The starting design is a nanobody that sits against one face of a thioesterase domain-containing protein from Alphaproteobacteria, using its second and third CDR loops and part of its framework. Enzymes of this kind cleave thioester bonds. Everything below, structures and outcomes alike, was computed; the shifts in binding are predictions, and nobody has measured them. Numbering runs sequentially along each chain as shown.

Target: MRRGEVCLSAPLRPETSQQQGFGHAALAFGLGDSAAGYAALTVMPEGREVVTSEMKIHLLAPARGLRLIARGRVVKPGRRLVIVSADVFAEEDGAETHIALLTGTMVPV

Starting design: QVQLQESGGGLVQPGGSLRLSCAASGTILRLSTNGWYRQAPGKERELVASIKPDGFPIYAESVEGRFTISRDNVKNTLYLQMNSLKPEDTAMYYCRDRRTRSWGQGTQVTVSS

This is the structural model for those sequences.
């Protein structure tokens, strides 16, 4: 989309729930980490890859809805380290609930 | 030697459908995150959809609900089912295997009346 910004989504499947939707923390982390990582790739030369050095998640609300949306962005496009963040939302019929905030560091490899 | 070969592109009317295929050799797709990317003239290559080794799909928001990524582990082939196509989906579509950092040669998708 824009350089340094990536918006991803994935379906929220009932069988991945650990009861009442509270087990979706791993899905939120995975989607958010992906969005942040892909955002980091948009500020690098083609053909480069990144790995996550660290990623912290703050769980803000239970995941309820039909899909997750993660909006990843580059905070600082450093040469050796790329600082990133992602906001994860649960969405149903156009209504979004902010369920997680991720902050972390991507390392070009 | 890793090779990724895309196919299934073409000219289609708005609202139509296409199914892209990416046949892989020299790598095992299910051991990696694989994805489809697209590049329109004058624009940056962008992620369209990605599928993890466990089969979990993620999509660019602009295509979610219209496109479906899948992988056939027996045929070692990645697919992208594209429905409800729009003129803005017109681009060269590329397959990528992240483990080997490999790209295919691309297949053209053109959506116009």
């Amino acid at each position: 989309m824009r350089r340094g910004e990536v918006c991803l989504s994935a379906p929220l499947r009932p069988e991945t729930s650990q009861q009442q939707g509270f087990g979706h923390a791993a899905l939120a982390f995975g989607l958010g980490d992906s969005a942040a990582g892909y955002a980091a790739l948009t500020v690098m030369p083609e053909g480069r890859e990144v790995v996550t050095s660290e990623m912290k998640i703050h769980l803000l609300a239970p995941a309820r809805g039909l899909r997750l949306i993660a909006r990843g962005r580059v905070v600082k496009p450093g040469r050796r380290l790329v600082i990133v963040s992602a906001d994860v939302f649960a969405e149903e019929d156009g209504a979004e609930t902010h369920i997680a905030l991720l902050t972390g560091t991507m390392v070009p490899v | 030697q890793v090779q990724l070969q895309e196919s299934g592109g073409g000219l289609v009317q708005p609202g139509g459908s296409l199914r892209l295929s990416c046949a892989a050799s020299g790598t095992i797709l299910r051991l990696s995150t694989n994805g489809w990317y697209r590049q329109a003239p004058g624009k940056e290559r962008e992620l369209v959809a990605s599928i993890k080794p466990d089969g979990f799909p993620i999509y660019a928001e602009s295509v979610e609900g219209r496109f479906t990524i899948s992988r056939d582990n027996v045929k070692n082939t990645l697919y992208l089912q594209m429905n409800s196509l729009k003129p803005e989906d017109t681009a060269m579509y590329y397959c990528r295997d992240r483990r080997t950092r490999s790209w295919g040669q691309g297949t053209q998708v053109t959506v116009s009346s």

In the starting model, CDR2 lay over a greasy patch of the target. Binder Phe56 rested against Ala10 and Leu27, and Ile58 against Leu31. Tyr59 paired backbone to backbone with Ser9 on a target strand, as framework Glu61 did with Cys7. CDR3 supplied positive charge: Arg96 and Arg98 formed salt bridges with target Glu49, and Arg98 also met Tyr38, a helix residue. Arg101 lay against Glu49 and used its side chain to hydrogen-bond the backbone of Val109. At the framework edge, Glu44 paired with target Arg3 and Glu64 with Arg67.

Each mutant below was built on the working design, meaning the best one so far.

## Mutant 1: Thr33Phe/Phe56Met/Tyr59Val/Arg101Phe

This mutant combined one CDR1 edit, two in CDR2 and one in CDR3, and it was predicted to bind far worse than the starting design, which remained the working design. Thr33 had only grazed target Tyr38, while Phe56, Tyr59 and Arg101 all made firmer contacts. The model gave no trustworthy placement for the mutant, so its new contacts are unknown. Phenylalanine cannot replace arginine's charge or hydrogen bonds, which may have contributed, but the edits cannot be separated.

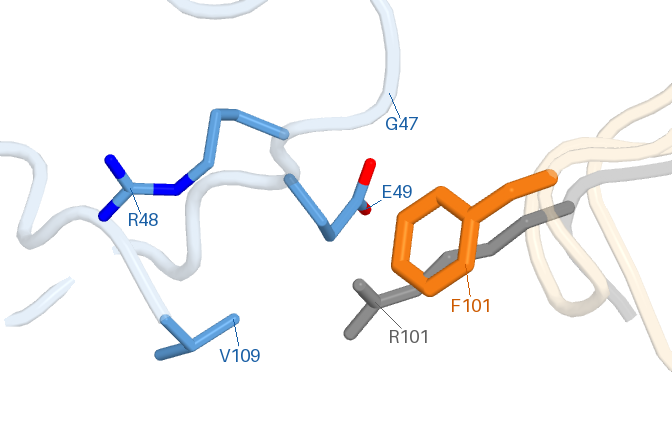
Close-up of Arg101Phe with target residues Gly47, Arg48, Glu49 and Val109; the old side chain is gray, the new one orange and the target blue. Here and below, any dashes link polar atoms that lie close in one sampled model; the discussion ignores those that don't recur across predictions.

## Mutant 2: Ser50Lys

Ser50Lys, in CDR2, was computed to be strongly unfavorable, and the working design stayed as it was. Ser50 had hydrogen-bonded to target Tyr38. With lysine there, no reliable pose emerged. One likely reason is that lysine is long and charged, whereas Tyr38 offers no opposite charge to receive it.

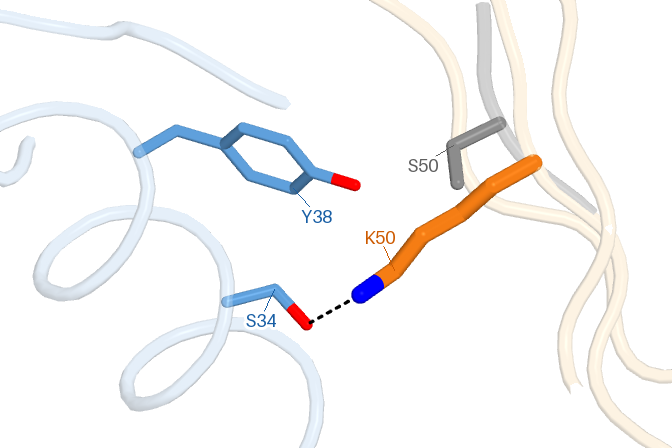
Close-up of Ser50Lys with target residues Ser34 and Tyr38.

## Mutant 3: Ile28Val/Pro57Ala/Arg98Met/Arg101Gly

With edits in all three CDRs, this mutant ranked far lower than the working design and was not carried forward. Ile28 had no lasting contact with the target, and Pro57 only brushed Ala10. The CDR3 arginines did more: Arg98 bridged to Glu49 and hydrogen-bonded to Tyr38, and Arg101 held Glu49 and Val109. Losing two positive charges near Glu49 probably hurt, though the pose was too uncertain to show how, and no single edit can be blamed.

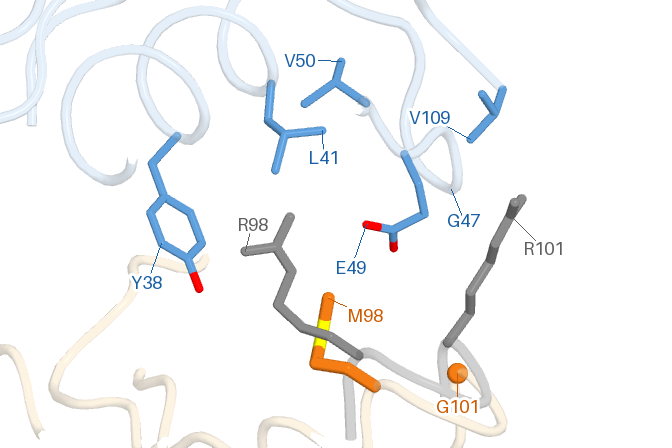
Close-up of Arg98Met and Arg101Gly with target residues Tyr38, Leu41, Gly47, Glu49, Val50 and Val109.

## Mutant 4: Arg101Ser

Arg101Ser tested this CDR3 position alone, and it was predicted to bind far worse. The working design was kept. Arginine had lain along target Glu49 and hydrogen-bonded the backbone of Val109. Serine is polar but short and uncharged, so it probably could not do the same work; the model offered no dependable pose to confirm this.

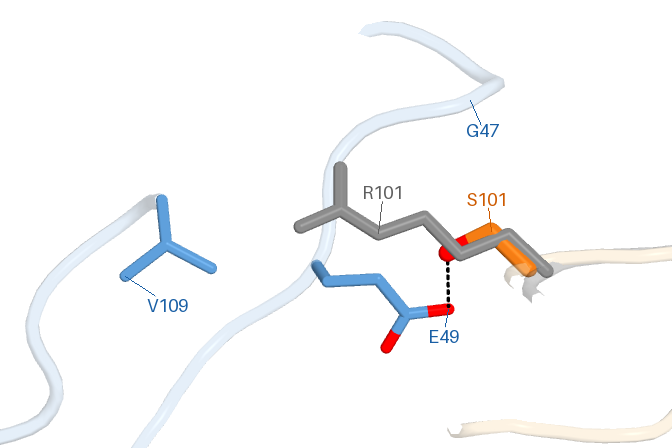
Close-up of Arg101Ser with target residues Gly47, Glu49 and Val109.

## Mutant 5: Arg101Gly

Here the same arginine became glycine, an edit computed to be unfavorable, by a plain margin rather than a large one. The working design again stood. Glycine has no side chain with which to replace the contacts to target Glu49 and Val109, which fits the direction of the result. Why it fared less badly than serine is unclear, since neither mutant gave a pose worth trusting.

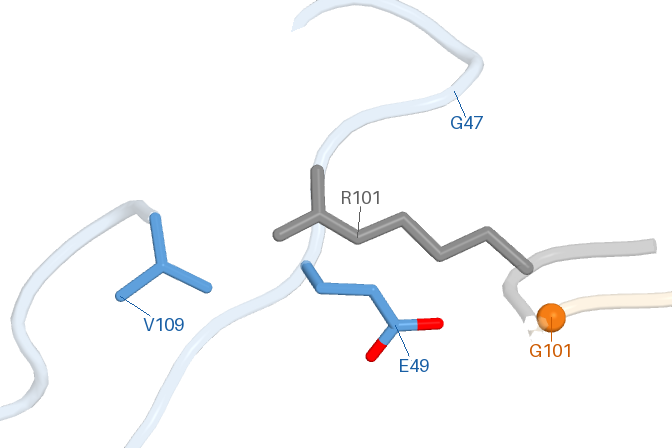
Close-up of Arg101Gly with target residues Gly47, Glu49 and Val109.

## Mutant 6: Pro57Val/Arg101Tyr

Pairing a CDR2 edit with one in CDR3, this mutant ranked far lower, and the working design did not change. Pro57 had merely skimmed target Ala10, so the loss of Arg101 from Glu49 and Val109 looks the likelier problem. Tyrosine is large and can hydrogen-bond, but it lacks arginine's positive charge. That remains an inference, because the edits came together and the pose was unreliable.

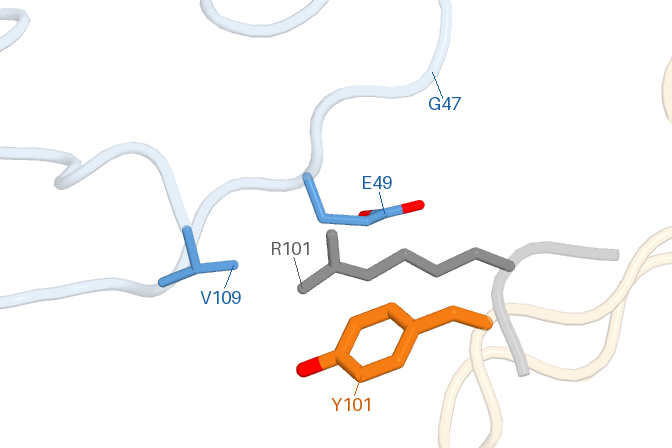
Close-up of Arg101Tyr with target residues Gly47, Glu49 and Val109.

## Mutant 7: Arg98Ile

Arg98Ile, in CDR3, was predicted to bind far worse, leaving the working design in place. Arg98 had formed a salt bridge with target Glu49 while hydrogen-bonding to Tyr38 and lying against it. Isoleucine is greasy and uncharged, so it would leave Glu49 without that partner, a plausible cause of the drop. The new contacts could not be resolved.

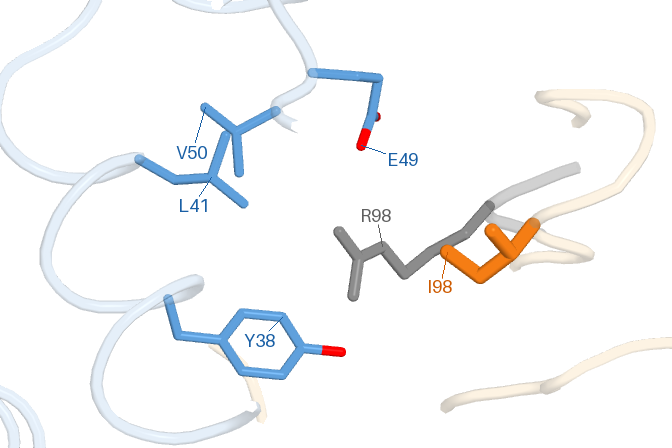
Close-up of Arg98Ile with target residues Tyr38, Leu41, Glu49 and Val50.

## Mutant 8: Phe56Trp/Tyr59His

These two CDR2 edits together were predicted to bind far better, and the mutant became the working design. Phe56 had touched target Ala10 and Leu27; Trp56 settled against Leu27, Gly30 and Leu31. His59 kept the backbone pairing with Ser9 that Tyr59 had made. Nearby, Glu61 exchanged a salt bridge with Arg71 for one with Arg67 and moved away from the like charge of Glu96. Tryptophan's broader aromatic surface probably suits this helical patch, but the pair of edits does not show which mattered more.

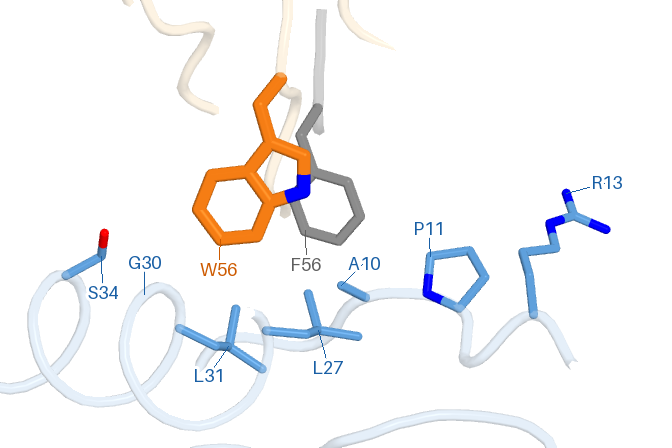
Close-up of Phe56Trp with target residues Ala10, Pro11, Arg13, Leu27, Gly30, Leu31 and Ser34.

## Mutant 9: Arg101Asn

Arg101Asn was computed to be unfavorable against the new working design, which was retained. There, the Arg101 side chain hydrogen-bonded the backbones of target Gly47 and Val109 and lay against Glu49. Asparagine held none of these, probably because it is shorter and carries no charge. Trp56 gained contacts with Ala10 and Pro11 but left Gly30, and Ser50 lost its contacts with Tyr38.

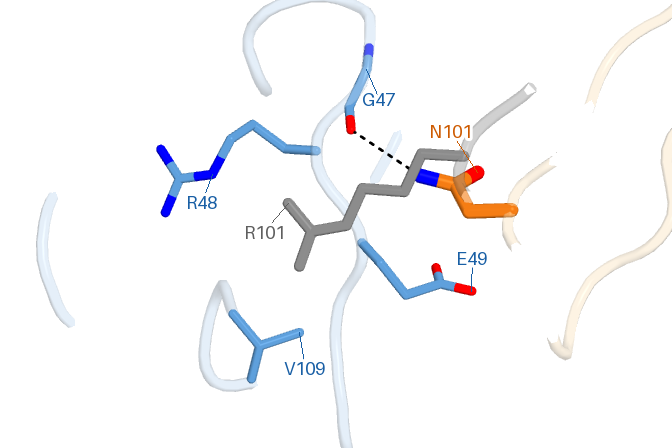
Close-up of Arg101Asn with target residues Gly47, Arg48, Glu49 and Val109.

## Mutant 10: His59Tyr/Arg101Leu

Restoring tyrosine at 59 while placing leucine at 101 gave a mutant that ranked lower, so the working design was unchanged. The backbone pairing between residue 59 and target Ser9 survived. Leu101, however, had no stable contact where arginine had met Gly47, Glu49 and Val109. Leucine's lack of charge and hydrogen-bonding groups is a reasonable explanation, although the His59Tyr edit may also have contributed. Binder Tyr37 newly engaged target Tyr38, while Ser50 let go of it.

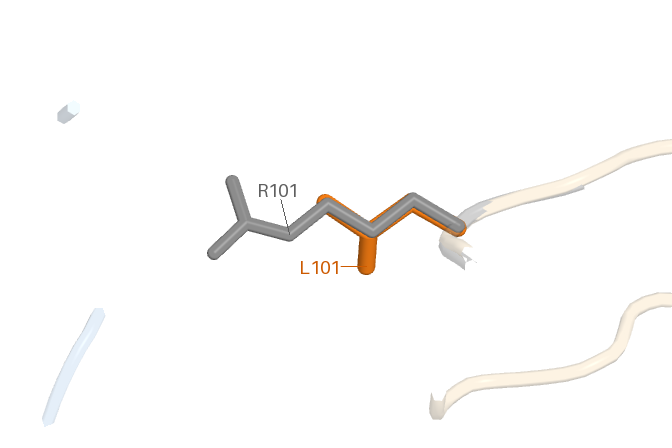
Close-up of Arg101Leu, with the old binder laid onto the new pose and no target residue close enough to be drawn.

## Mutant 11: Ile58Val

Ile58Val, a small trim in CDR2, was predicted to bind better, and it was carried forward as the working design. Both side chains rested against target Leu8 and Leu31, and the only listed change was that Arg98 no longer lay against Tyr38. The contacts therefore do not explain the gain. Valine's smaller size may ease the fit while keeping the surface greasy, but that is a guess.

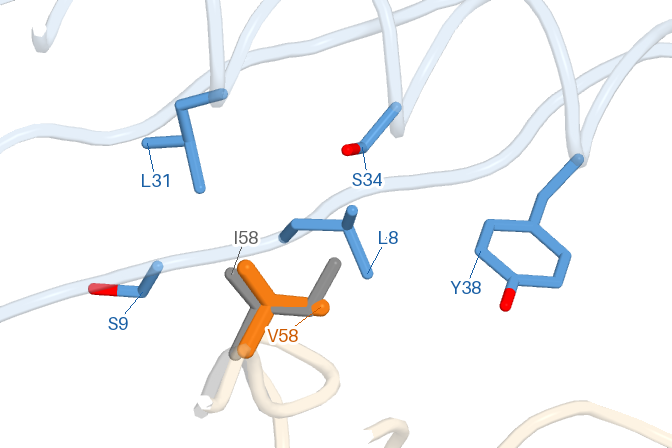
Close-up of Ile58Val with target residues Leu8, Ser9, Leu31, Ser34 and Tyr38.

## Mutant 12: Arg30Ser/Ser50Phe/Pro57Ala/Arg96Tyr

This combination, spread over the three CDRs, ranked higher and became the working design. Residues 30 and 57 had no lasting target contact before or after. Phe50 lay against target Ser34 and Tyr38, where serine had met Tyr38 alone. Tyr96 replaced a salt bridge to Glu49 with a hydrogen bond and close packing, and the Arg98 side chain gained a hydrogen bond to the backbone of Val50. An aromatic ring beside Tyr38 is a plausible benefit, but the gain belongs to the set.

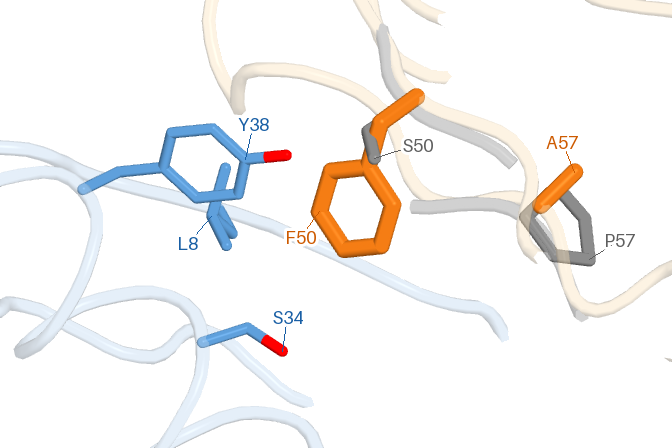
Close-up of Ser50Phe and Pro57Ala with target residues Leu8, Ser34 and Tyr38.

## Mutant 13: Phe50Met/Trp56Thr

Both of these edits replaced aromatic residues in CDR2, and the mutant was computed to be strongly unfavorable. The working design stayed. Met50 still met target Tyr38 but lost Ser34, while Thr56 lost the contacts tryptophan had made with Leu27, Gly30 and Leu31. Threonine is probably too small to cover that patch, though the share owed to each edit is unknown.

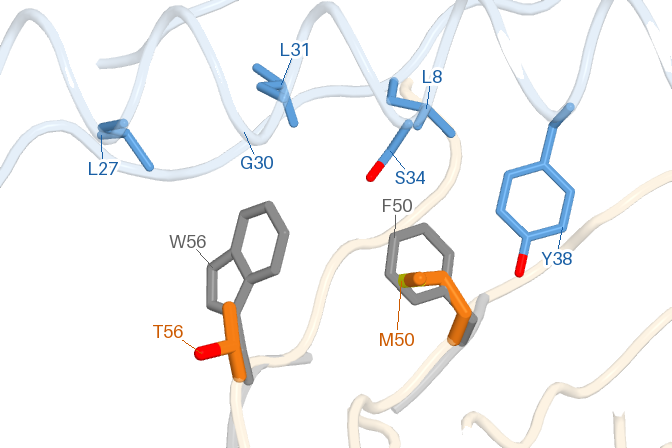
Close-up of Phe50Met and Trp56Thr with target residues Leu8, Leu27, Gly30, Leu31, Ser34 and Tyr38.

## Mutant 14: Asp54Asn/Val58Ile/His59Tyr/Arg101Gly

Three CDR2 edits and one in CDR3 made a mutant predicted to bind far worse, and it was set aside. Asp54 had touched nothing consistently, and neither did Asn54. Ile58 kept to target Leu8 and Leu31, and Tyr59 kept its backbone pairing with Ser9. The clearest direct loss was at 101, where glycine has no side chain to reach Gly47, Glu49 or Val109. Glu61 also lost its salt bridge with Arg67, but the edits cannot be ranked by blame.

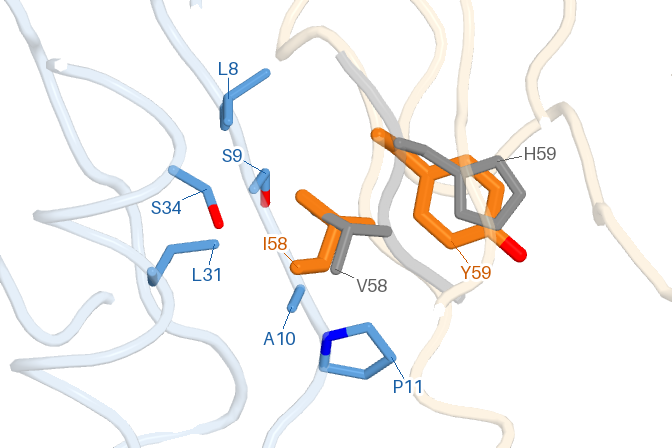
Close-up of Val58Ile and His59Tyr with target residues Leu8, Ser9, Ala10, Pro11, Leu31 and Ser34.

## Mutant 15: Phe50Trp

Exchanging one aromatic residue for a larger one in CDR2, Phe50Trp ranked far lower and left the working design standing. Trp50 kept target Ser34 and Tyr38 and added Leu41. Meanwhile Val58 came away from Leu8, Glu61 from Ser9, and Tyr96 no longer lay against Glu49. The extra bulk probably disturbed its neighbors, costing more than the new contact returned.

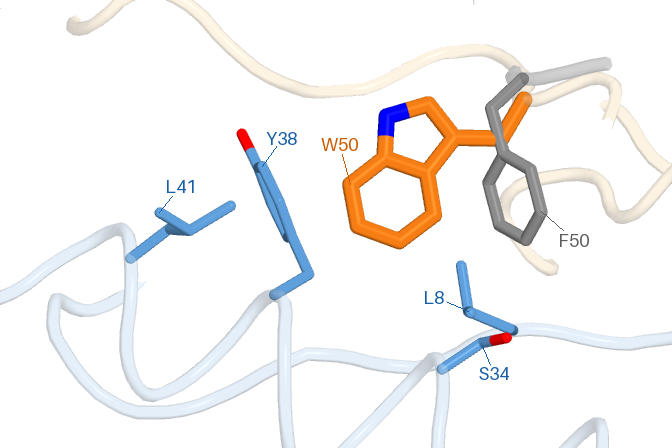
Close-up of Phe50Trp with target residues Leu8, Ser34, Tyr38 and Leu41.

## Mutant 16: Trp56Phe

Trp56Phe, which put the original CDR2 residue back, was predicted to bind worse, and the working design held. Phe56 still met target Leu27 but not Gly30 or Leu31. The smaller ring probably covers less of the helical patch. Because this edit stood alone, it supports tryptophan at 56 in this setting.

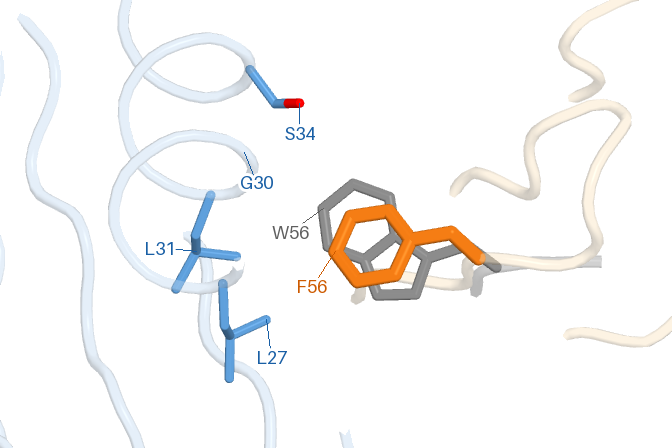
Close-up of Trp56Phe with target residues Leu27, Gly30, Leu31 and Ser34.

## Mutant 17: Phe50Ser/Tyr96Glu/Arg98His/Arg101Lys

With one CDR2 edit and three in CDR3, this mutant was computed to be strongly unfavorable, and the working design was kept. Ser50 still reached target Tyr38 but not Ser34. Glu96 had no lasting contact, His98 lost the salt bridge to Glu49 and the hydrogen bond to Val50, and Lys101 touched only Gly47. Putting a negative charge near Glu49 is a likely handicap, but the edits were not separated.

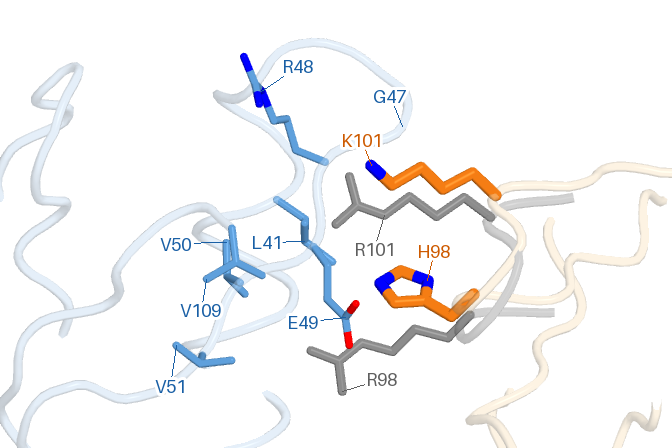
Close-up of Arg101Lys and Arg98His with target residues Leu41, Gly47, Arg48, Glu49, Val50, Val51 and Val109.

## The final design

The best design was mutant 12, which also carries the edits of mutants 8 and 11. It was predicted to bind far better than the starting design, with a confidently modelled interface.

Final design: QVQLQESGGGLVQPGGSLRLSCAASGTILSLSTNGWYRQAPGKERELVAFIKPDGWAVHAESVEGRFTISRDNVKNTLYLQMNSLKPEDTAMYYCYDRRTRSWGQGTQVTVSS

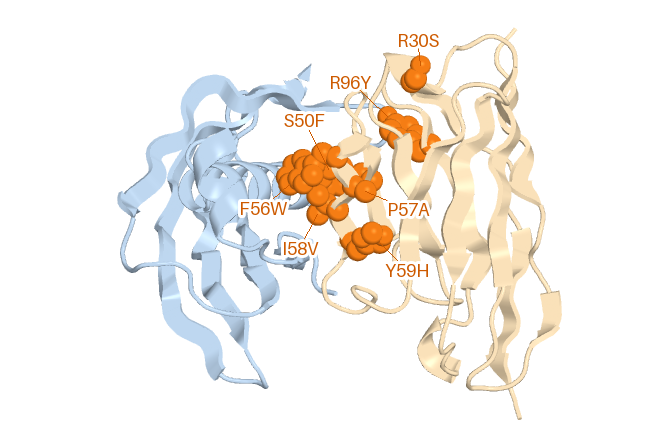
The whole final complex, with the target in pale blue, the binder in pale orange and the side chains that differ from the start as orange spheres.

## What this target wants from a binder

The predictions favor a positive CDR3 facing target Glu49. Arginine at 101 is the best supported choice: every replacement came out worse, including serine, glycine and asparagine tested alone. Lysine failed only in company, so charge alone may or may not suffice there. Arginine at 98 is also favored; isoleucine alone was strongly unfavorable, and methionine and histidine appeared only in losing combinations. Tyrosine at 96 arrived with a favorable set, while glutamate there came with an unfavorable one.

In CDR2, the predictions favor a broad aromatic at 56, with tryptophan ahead of phenylalanine, against Leu27, Gly30 and Leu31. Position 58 wants a compact greasy side chain, valine over isoleucine, near Leu8 and Leu31. Phenylalanine at 50 looks suitable beside Ser34 and Tyr38, though its own contribution was never isolated; tryptophan there, and lysine in the starting design, were strongly unfavorable. Residue 59 serves through its backbone pairing with Ser9, and the choice between histidine and tyrosine remains open.

Framework Glu61 and Glu64 were never edited, but their salt bridges with target Arg67 are worth preserving. What to avoid, on these predictions, is removing arginine from 98 or 101, shrinking residue 56, or crowding position 50. The edits at 30 and 57 touched nothing lasting in the final model, so their value is unresolved.